The target is damage-inducible protein CinA from Alphaproteobacteria, possibly a single domain of it.

Target sequence: MLTSQKLSKKLLEACSNRNMKLLTAESCTGGLLSANITSVAGSSSVFSYGFICYTNESKSKFLNVSNKIINKFGAVSYQTVKQMLTGLCNQAETNTLTIAISGVAGPNRSEAKPVGLVFIGVKISSCKTEAIAELNFGNIERNKIQQKSVYEALKMSLNIIRDTSDYKL

Starting antibody Fv, with heavy and light chains each numbered sequentially: VH: QVQLVESGPGLVQPSQSLSITCTVSGFKLEDYDVHWVRQSPGKGLEWLGVIDGEDFQLYNAAFISRLSITKDNSKSQVFFKMNSLQPNDTAVYYCDRELFLKRLLMYWGQGTLVTVSA VL: DVLMTQSPLSLPVSLGDQASISCRSSQTDLFQSSSYIPEWYLQKPGQSPKLLIYKYKPDNYGVPDRFSGSGSGTDFTLKISRVEAEDLGVYYCFQGFMYQTTFGGGTKLEIK

Predicted structure:
């Protein structure tokens, strides 16, 4: 299996070859996704910026996530991650890959939701196709949940690029 | 030429442990997730767990207390161990590789039959 | 966990018939909102399961075009327009949408 750094390199190469920019919105990963991406030399030609929207207020303030949606479904939900992606896409140039992560890294539960529940979304700003996954990593160490979230976000990002281009599996 | 080959004991006594080795070729083991699936007459195909390139394991909740998946990248081998076998654990056990970057079980071993005697 | 419920469990047909196999997901909101499309596997006698349908289309894997997938939301169908002898086996729907992947219970396609 490829490491997150190898996946970041492949992602940056795939984006660069397509004149695609990259934006992130991170909650439970606290910037770890963006750090993995920027650890690759030359990332500044692709990665523009990311939000660390760690609180509910910040998701609303910076990404226009509805307080009503957060109140009804929680910050760790399909609906919230979908709105985080919409918020990124509304700020993005055309042909921008957007990645959003929200989850329960632990050690305590959040919103009566189990540790290890993570939602990850990816979307290309000029495209209606999006992918949002619900992942259940179980009650494992906080850093492992964060690391696995980054890994899966990178996999989903590469996969959506392949699914929306001429590249065949 | 992606290949996965399971090697297991065939017959296991009740309450004993099962060990299966999956030997892979045609790809680097550190670059792909490898899954384990079993097939029994009563329950069909059951996903058991996965080990990824960063050695993270995730197990089916029904098996987590008795299942261990490890690997040796230099030997191109994945190791499956399941404790406390009972007759209803009789099944064909498969190791599987994902399609590149997609959680889709594309490449399957031929399977190894494990019978737990009554 | 997501349950994938297949019907029928056994499907006897004559060669040349159209065959139809159903798969339903227990997860309504996520499947509908995500536009997720389950995959289908075929296991022929004495063989391991093999991927048959990816994203409603067989064209990426050397699979005959008489196989097609359809459906949306939580209800999905695999169709075989003209059953041939090599189509015999057990068909499984599959979801990898959730991290813990699951298979349907299987549908055995057999000749009358």
């Amino acid at each position: 299996m490829l490491t997150s750094q190898k996946l970041s390199k492949k992602l940056l190469e795939a984006c660069s070859n397509r004149n695609m920019k990259l934006l992130t919105a991170e909650s439970c990963t606290g910037g770890l996704l963006s750090a993995n991406i920027t650890s690759v030399a030359g990332s500044s030609s692709v990665f523009s910026y990311g939000f660390i929207c760690y609180t509910n207020e910040s998701k609303s303030k910076f990404l226009n996530v509805s307080n009503k949606i957060i109140n009804k479904f929680g910050a760790v939900s399909y609906q919230t991650v979908k709105q985080m992606l919409t918020g990124l896409c509304n700020q993005a140039e055309t042909n921008t890959l957007t990645i959003a992560i929200s989850g329960v890294a632990g050690p305590n539960r959040s919103e009566a939701k189990p540790v290890g529940l993570v939602f990850i979304g990816v979307k290309i700003s000029s495209c209606k196709t999006e992918a949002i996954a619900e992942l259940n990593f179980g009650n494992i160490e906080r850093n492992k949940i964060q690391q696995k979230s980054v890994y899966e976000a990178l996999k989903m990002s590469l996969n959506i690029i392949r699914d929306t281009s001429d590249y065949k599996l | 030429q992606v290949q996965l080959v399971e090697s297991g004991p065939g017959l296991v006594q009740p309450s004993q442990s099962l060990s299966i080795t999956c030997t892979v070729s045609g790809f680097k083991l550190e670059d792909y997730d490898v899954h384990w699936v079993r097939q029994s007459p009563g329950k069909g195909l059951e996903w058991l767990g996965v080990i990824d390139g960063e050695d993270f394991q995730l197990y089916n909740a029904a098996f987590i207390s008795r299942l261990s998946i490890t690997k040796d990248n230099s030997k191109s081998q994945v190791f499956f161990k399941m404790n406390s076998l009972q007759p209803n654990d009789t099944a064909v056990y498969y190791c599987d590789r994902e399609l590149f970057l997609k959680r889709l079980l594309m490449y399957w071993g031929q399977g190894t039959l494990v019978t737990v005697s009554a | 966990d997501v349950l994938m419920t297949q019907s029928p469990l056994s499907l006897p047909v004559s060669l040349g018939d159209q065959a139809s196999i159903s798969c339903r997901s227990s997860q309504t909101d996520l499947f509908q909102s995500s536009s997720y499309i389950p995959e289908w596997y075929l296991q022929k006698p004495g063989q391991s399961p093999k991927l048959l349908i990816y994203k409603y289309k067989p064209d990426n894997y050397g699979v005959p075009d008489r196989f097609s997938g359809s459906g949306s939301g939580t209800d999905f169908t695999l169709k075989i327009s003209r059953v041939e002898a090599e189509d015999l086996g057990v068909y499984y729907c599959f979801q990898g949408f959730m991290y813990q992947t699951t298979f349907g219970g299987g549908t055995k396609l057999e000749i009358k």

All structures and effects described here come from computation, and none from experiment.

## Mutant 1: heavy 53 and light 54

By the model's reckoning, heavy p.Gly53Leu/light p.Tyr54Arg is a far weaker binder than the incumbent, here the starting design. Heavy Gly53, in CDR-H2, grazes target Tyr151, while light Tyr54, in the framework, hydrogen-bonds to target Asp163. The mutant has no reliable pose, so its contacts are unknown and neither edit can be singled out.

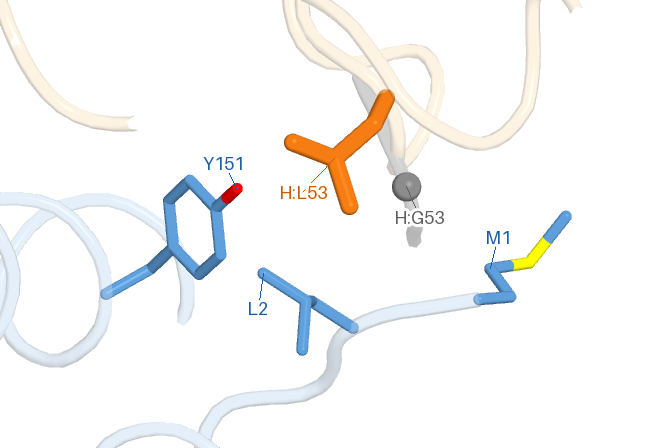
Heavy p.Gly53Leu with target Met1, Leu2 and Tyr151; in the close-ups, the old side chain is gray, the new one orange and the target's residues blue. Throughout, dashed lines are the polar contacts of just the one model drawn; the description keeps to bonds found in a majority of the models.

## Mutant 2: light 54

In the presence of light p.Tyr54Arg alone, predicted binding appears greatly diminished. Arginine might seem a natural partner for target Asp163, but it replaces a hydrogen-bonding ring with a long, flexible cation, and the model finds no convincing complex. This edit could account for the previous result by itself, leaving the effect of heavy Leu53 unresolved.

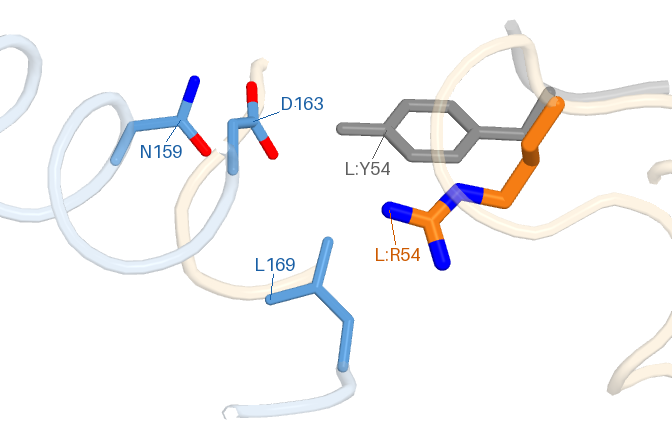
Light p.Tyr54Arg, laid onto the earlier design's pose, with target Asn159, Asp163 and Leu169.

## Mutant 3: heavy 33 and 100

If the binder takes on heavy p.Asp33Glu/p.Phe100Ala, its engagement with the target is expected to be severely impaired. Heavy Asp33, in CDR-H1, hydrogen-bonds to target Tyr151 and forms a salt bridge with target Lys155, despite the like charge of target Glu152 nearby. Heavy Phe100, in CDR-H3, rests against target Lys10 and hydrogen-bonds through its backbone to target Arg162. Lengthening the acid could misalign its partners, and alanine gives up the ring's packing surface. With no dependable pose, either explanation remains possible.

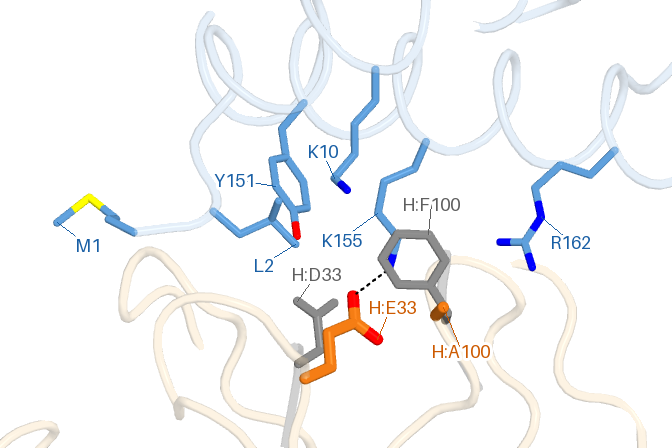
Heavy p.Asp33Glu/p.Phe100Ala with target Met1, Leu2, Lys10, Tyr151, Lys155 and Arg162.

## Mutant 4: heavy 56 and 103

The model rates heavy p.Phe56Tyr/p.Arg103Met a much weaker binder than the incumbent. Heavy Phe56, in CDR-H2, lies against target Lys148, and heavy Arg103, in CDR-H3, forms a salt bridge with target Glu152. The mutant cannot be placed with confidence. Methionine cannot make that bridge, a plausible cost, although the new hydroxyl at heavy 56 may also contribute.

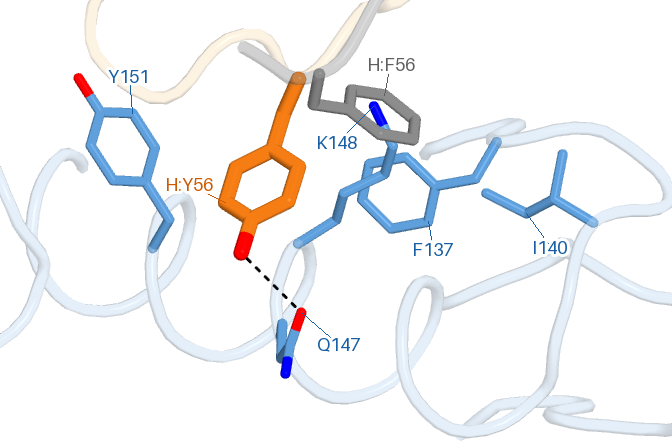
Heavy p.Phe56Tyr with target Phe137, Ile140, Gln147, Lys148 and Tyr151.

## Mutant 5: heavy 32 and 54

With heavy p.Tyr32Phe/p.Glu54Ile, modelled binding appears enhanced, and this mutant becomes the incumbent. Heavy 32, in CDR-H1, makes no lasting target contact in either form. In CDR-H2, heavy Glu54 packs against target Thr3 and Tyr151 and hydrogen-bonds to target Ser4. Isoleucine gives up the hydrogen bonding but keeps the packing and extends it to target Gln147. A nonpolar side chain may suit this patch because it is cheaper to bury than a carboxylate, though the edits are not tested separately.

Elsewhere, light Tyr56 comes to rest on target Asp163 as light Tyr54 loses its hydrogen bond there. Light Leu30 leaves target Tyr78 and Glu134.

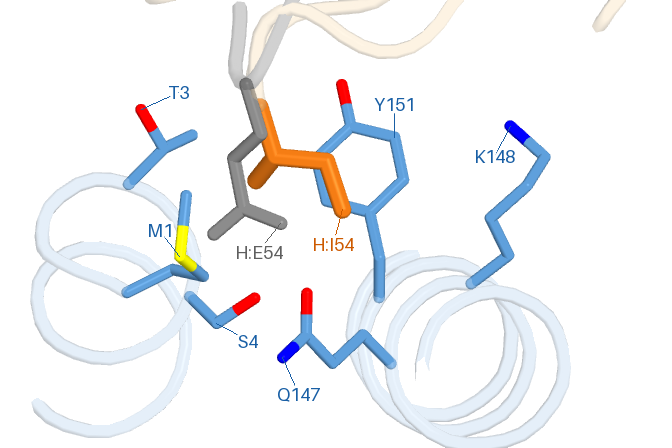
Heavy p.Glu54Ile with target Met1, Thr3, Ser4, Gln147, Lys148 and Tyr151.

## Mutant 6: light 30

Once the binder takes on light p.Leu30Arg, its engagement is predicted to be enhanced, and the edit is carried forward. Light Leu30, in CDR-L1, has no persistent contact in the incumbent, whereas arginine forms a salt bridge with target Glu134. Reaching this acidic strand residue probably explains the gain. Heavy Glu30 also pairs with target Lys6 and heavy Ile54 reaches target Lys148, while light Tyr99 loses Lys148 and light Tyr56 loses target Asp163.

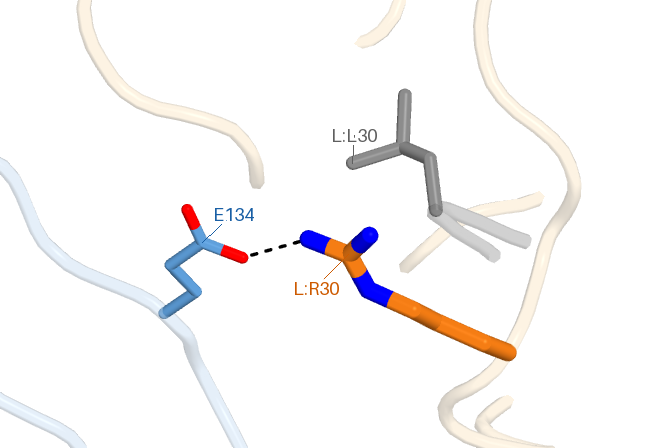
Light p.Leu30Arg with target Glu134, the old binder laid onto the new pose.

## Mutant 7: heavy 53 and light 36

By the model's estimate, heavy p.Gly53Leu/light p.Tyr36Ile binds far more weakly than the incumbent. The backbone of heavy Gly53 now hydrogen-bonds to target Thr3 and Tyr151, while light Tyr36, in CDR-L1, only brushes target Glu134. No trustworthy pose emerges. A backbone this close to the target may leave no room for leucine, but the light-chain edit could also be responsible.

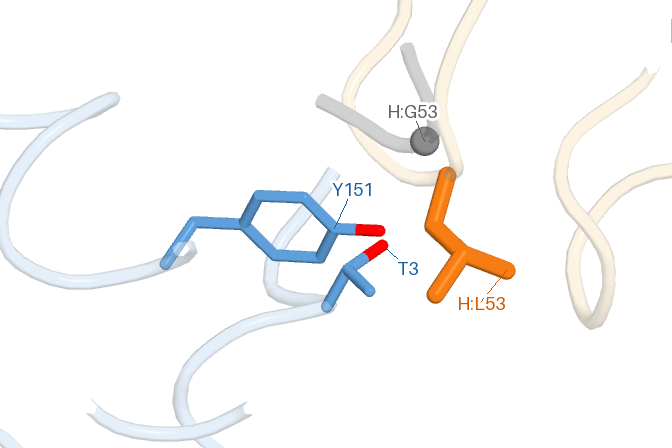
Heavy p.Gly53Leu with target Thr3 and Tyr151.

## Mutant 8: heavy 28

In the presence of heavy p.Lys28Ser, computed binding appears sharply diminished. Heavy Lys28, in CDR-H1, sits near the like-charged target Lys6, so removing it might be expected to relieve repulsion. Serine makes no stable contact, and farther away heavy Leu101 loses its packing against target Arg162. The local contacts do not explain so large a loss.

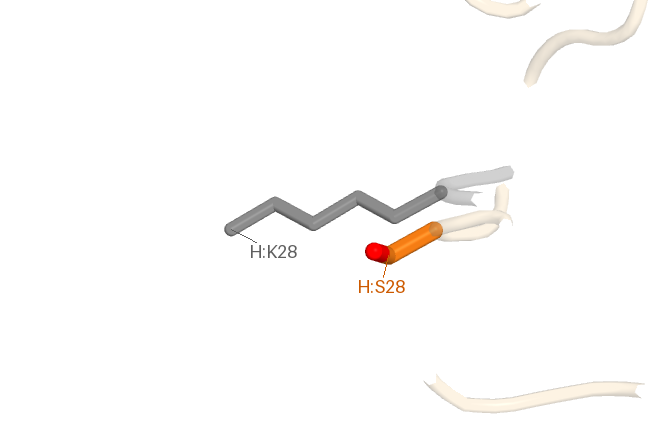
Heavy p.Lys28Ser, with no target residue close enough to be drawn.

## Mutant 9: heavy 101

If the binder acquires heavy p.Leu101Tyr, the model expects its engagement to be impaired. Heavy Leu101, in CDR-H3, nestles among Lys155, Leu158, Asn159 and Arg162 on a target helix. Tyrosine keeps Leu158 but trades the others for target Leu7 and Lys10, and heavy Phe100 loses its backbone hydrogen bond to Arg162. The ring seems too large for the leucine's niche, and small packing gains elsewhere do not compensate.

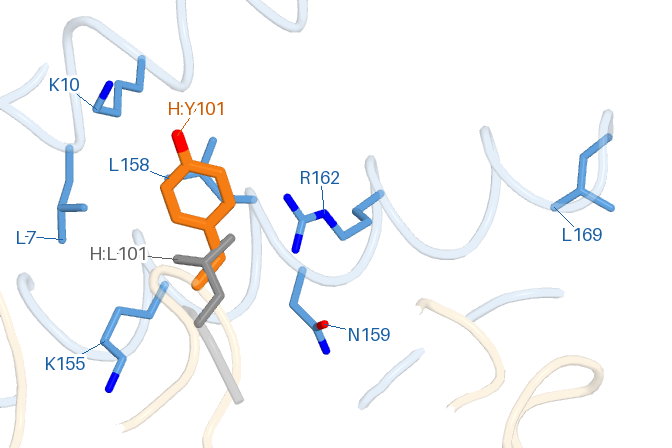
Heavy p.Leu101Tyr with target Leu7, Lys10, Lys155, Leu158, Asn159, Arg162 and Leu169.

## Mutant 10: light 31

The light p.Phe31Tyr mutant is, by the model's reckoning, a weaker binder than the incumbent. Light Phe31, in CDR-L1, packs against target Tyr78 and Glu134, but tyrosine touches target Ala131 instead. The added hydroxyl apparently favors another placement of the ring, and this seems a poor exchange.

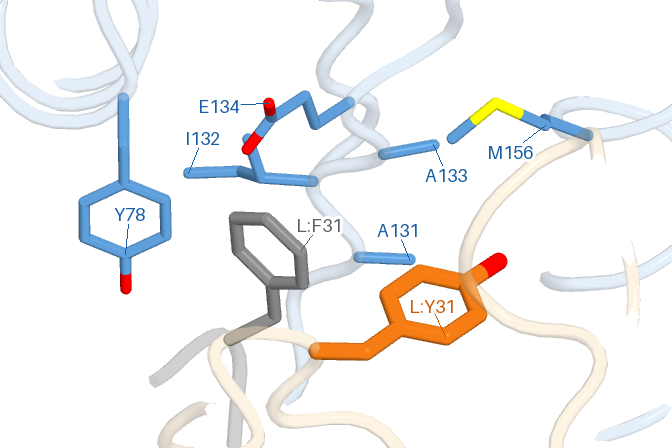
Light p.Phe31Tyr with target Tyr78, Ala131, Ile132, Ala133, Glu134 and Met156.

## Mutant 11: light 98

With light p.Met98Pro, predicted binding appears greatly diminished. Neither residue holds a steady target contact from this CDR-L3 position, yet the pose shifts. Heavy Glu30 loses its backbone hydrogen bond to target Thr3, heavy Phe100 leaves target Lys10, and heavy Leu101 leaves target Arg162. Proline restricts the backbone and lacks an amide hydrogen, so it may reshape the loop and tilt the whole Fv.

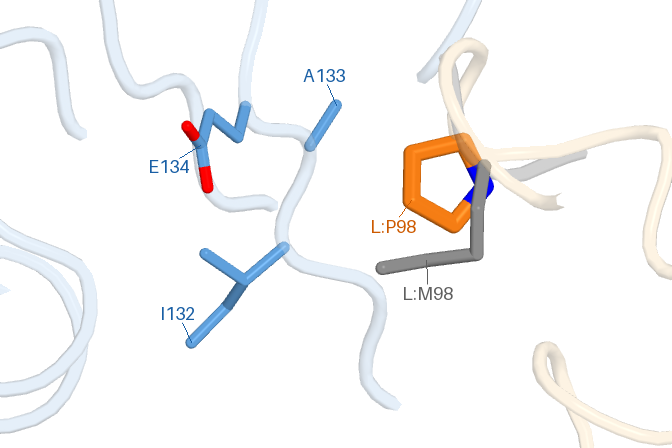
Light p.Met98Pro with target Ile132, Ala133 and Glu134, the old binder laid onto the new pose.

## Mutant 12: heavy 53 and 58

Should the binder take on heavy p.Gly53Lys/p.Leu58Val, its engagement is expected to be badly impaired. Both edits fall in CDR-H2, where Gly53 hydrogen-bonds to target Thr3 and Tyr151 and Leu58 skims target Asn136 and Phe137. The model settles on no credible pose. Crowding at heavy 53 would fit the results with both leucine and lysine, although the glycine is never replaced alone.

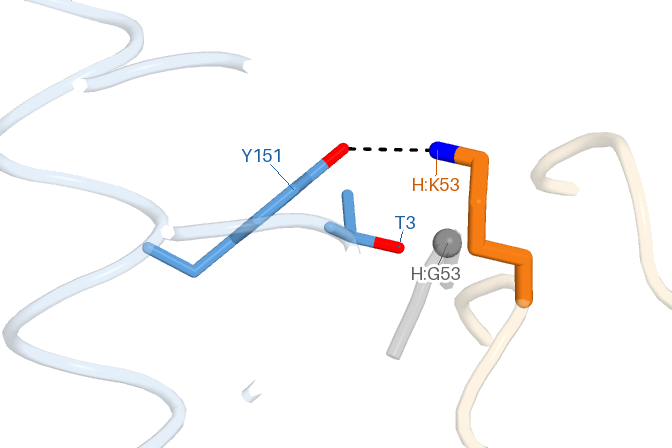
Heavy p.Gly53Lys with target Thr3 and Tyr151.

## Mutant 13: heavy 56 and 100

In the model's estimation, heavy p.Phe56Tyr/p.Phe100Ser is a far weaker binder than the incumbent. Heavy Phe56 now lies across target Lys144, Gln147 and Lys148, whose side-chain stems offer nonpolar surface. Heavy Phe100 still contacts target Lys10 and Arg162. The mutant's placement is too uncertain to give contacts. These results echo mutants 4 and 3, hinting that both phenylalanines matter without isolating either.

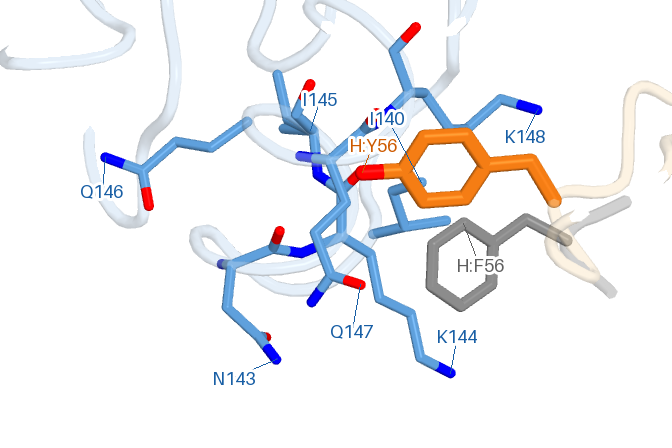
Heavy p.Phe56Tyr, laid onto the earlier design's pose, with target Ile140, Asn143, Lys144, Ile145, Gln146, Gln147 and Lys148.

## Mutant 14: heavy 103 and light 31

In the presence of heavy p.Arg103Lys/light p.Phe31Pro, modelled binding appears enhanced, and both edits pass into the new incumbent. Heavy Lys103 keeps arginine's salt bridge to target Glu152, still near the like-charged target Lys155. Light Pro31 lets go of target Glu134 but, unlike tyrosine at this position, stays on target Tyr78.

Nearby, light Ser33 packs against Tyr78 and light Ser35 hydrogen-bonds to the backbone of target Ile132. Heavy Asp33 gains packing on target Tyr151, while heavy Phe100 leaves target Lys10. Proline may hold CDR-L1 in a useful shape, but the gain belongs to the pair of edits.

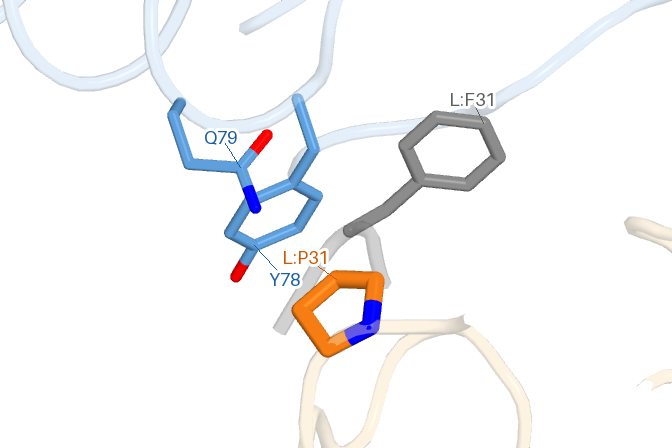
Light p.Phe31Pro with target Tyr78 and Gln79, the old binder laid onto the new pose.

## Mutant 15: heavy 103

If the binder takes on heavy p.Lys103Ile, its predicted engagement is severely impaired. The salt bridge to target Glu152 disappears, and isoleucine finds no lasting partner. The pose shifts, costing heavy Asp33 its packing and heavy Gly53 its hydrogen bond with target Tyr151. Heavy Asp52 also moves near the like-charged Glu152, and light Tyr54 regains target Asp163 to little avail. Taken with the arginine, lysine and methionine results, this suggests that heavy 103 needs a positive charge.

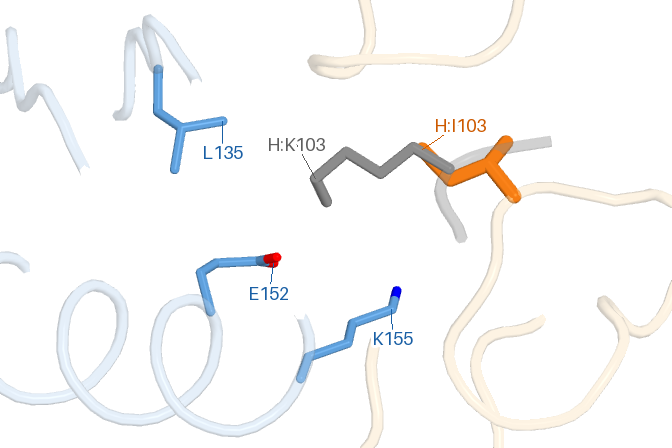
Heavy p.Lys103Ile with target Leu135, Glu152 and Lys155.

## Mutant 16: heavy 98

By the model's reckoning, heavy p.Glu98Trp is a much weaker binder than the incumbent. Heavy Glu98, in CDR-H3, forms a salt bridge with target Lys155. Tryptophan makes no steady contact, and the antibody adopts a different pose. The lost charge, the added bulk or both may be responsible.

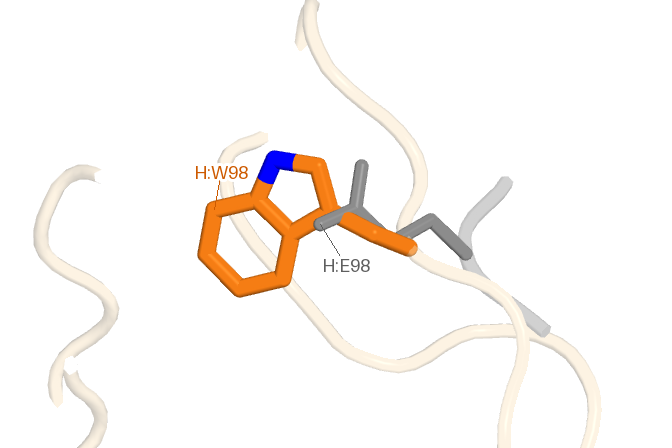
Heavy p.Glu98Trp, the old binder laid onto the new pose, with no target residue close enough to be drawn.

## The resulting design

Mutant 14 is the best overall, with a confidently modelled interface and predicted binding far better than the start's. It carries heavy p.Tyr32Phe/p.Glu54Ile/p.Arg103Lys and light p.Leu30Arg/p.Phe31Pro.

Final sequence: VH: QVQLVESGPGLVQPSQSLSITCTVSGFKLEDFDVHWVRQSPGKGLEWLGVIDGIDFQLYNAAFISRLSITKDNSKSQVFFKMNSLQPNDTAVYYCDRELFLKKLLMYWGQGTLVTVSA VL: DVLMTQSPLSLPVSLGDQASISCRSSQTDRPQSSSYIPEWYLQKPGQSPKLLIYKYKPDNYGVPDRFSGSGSGTDFTLKISRVEAEDLGVYYCFQGFMYQTTFGGGTKLEIK

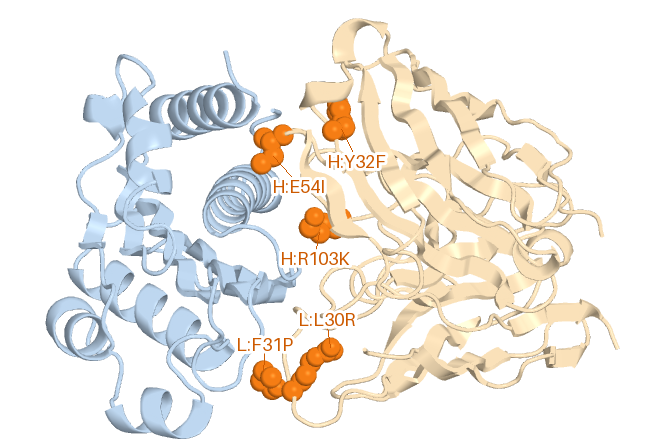
The whole final complex, with the target pale blue, the binder pale orange and the side chains that differ from the start as orange spheres.

## What the target wants

The predictions favor matched charges along the target helix bearing Lys148, Glu152 and Lys155. Acids at heavy 33 and 98 meet Lys155, an acid at heavy 52 meets Lys148, and a base at heavy 103 meets Glu152. Beyond these, heavy Asp31 pairs with target Lys6 and heavy Lys102 with target Asp163.

They also favor nonpolar side chains of the right size: heavy Ile54 beside target Thr3 and Tyr151, heavy Phe56 across target Lys144, Gln147 and Lys148, and heavy Leu101 against target Leu158. Heavy Gly53 and Phe100 supply backbone hydrogen bonds and seem worth keeping, though neither is tested alone.

In the light chain, they favor a nonpolar residue at 31 that stays on target Tyr78, with Ser33, Ser35 and Tyr36 hydrogen-bonding to target Tyr78, Ile132 and Glu134, respectively. Arginine at light 30 helps when introduced, although its bridge to Glu134 is absent from the final model.

The predictions disfavor large hydrophobic replacements for the charges at heavy 98 and 103, tyrosine at heavy 101 or light 31, and arginine at light 54. They also weigh heavily against serine at heavy 28 and proline at light 98, so a residue with no favorable contact of its own is not necessarily free to change.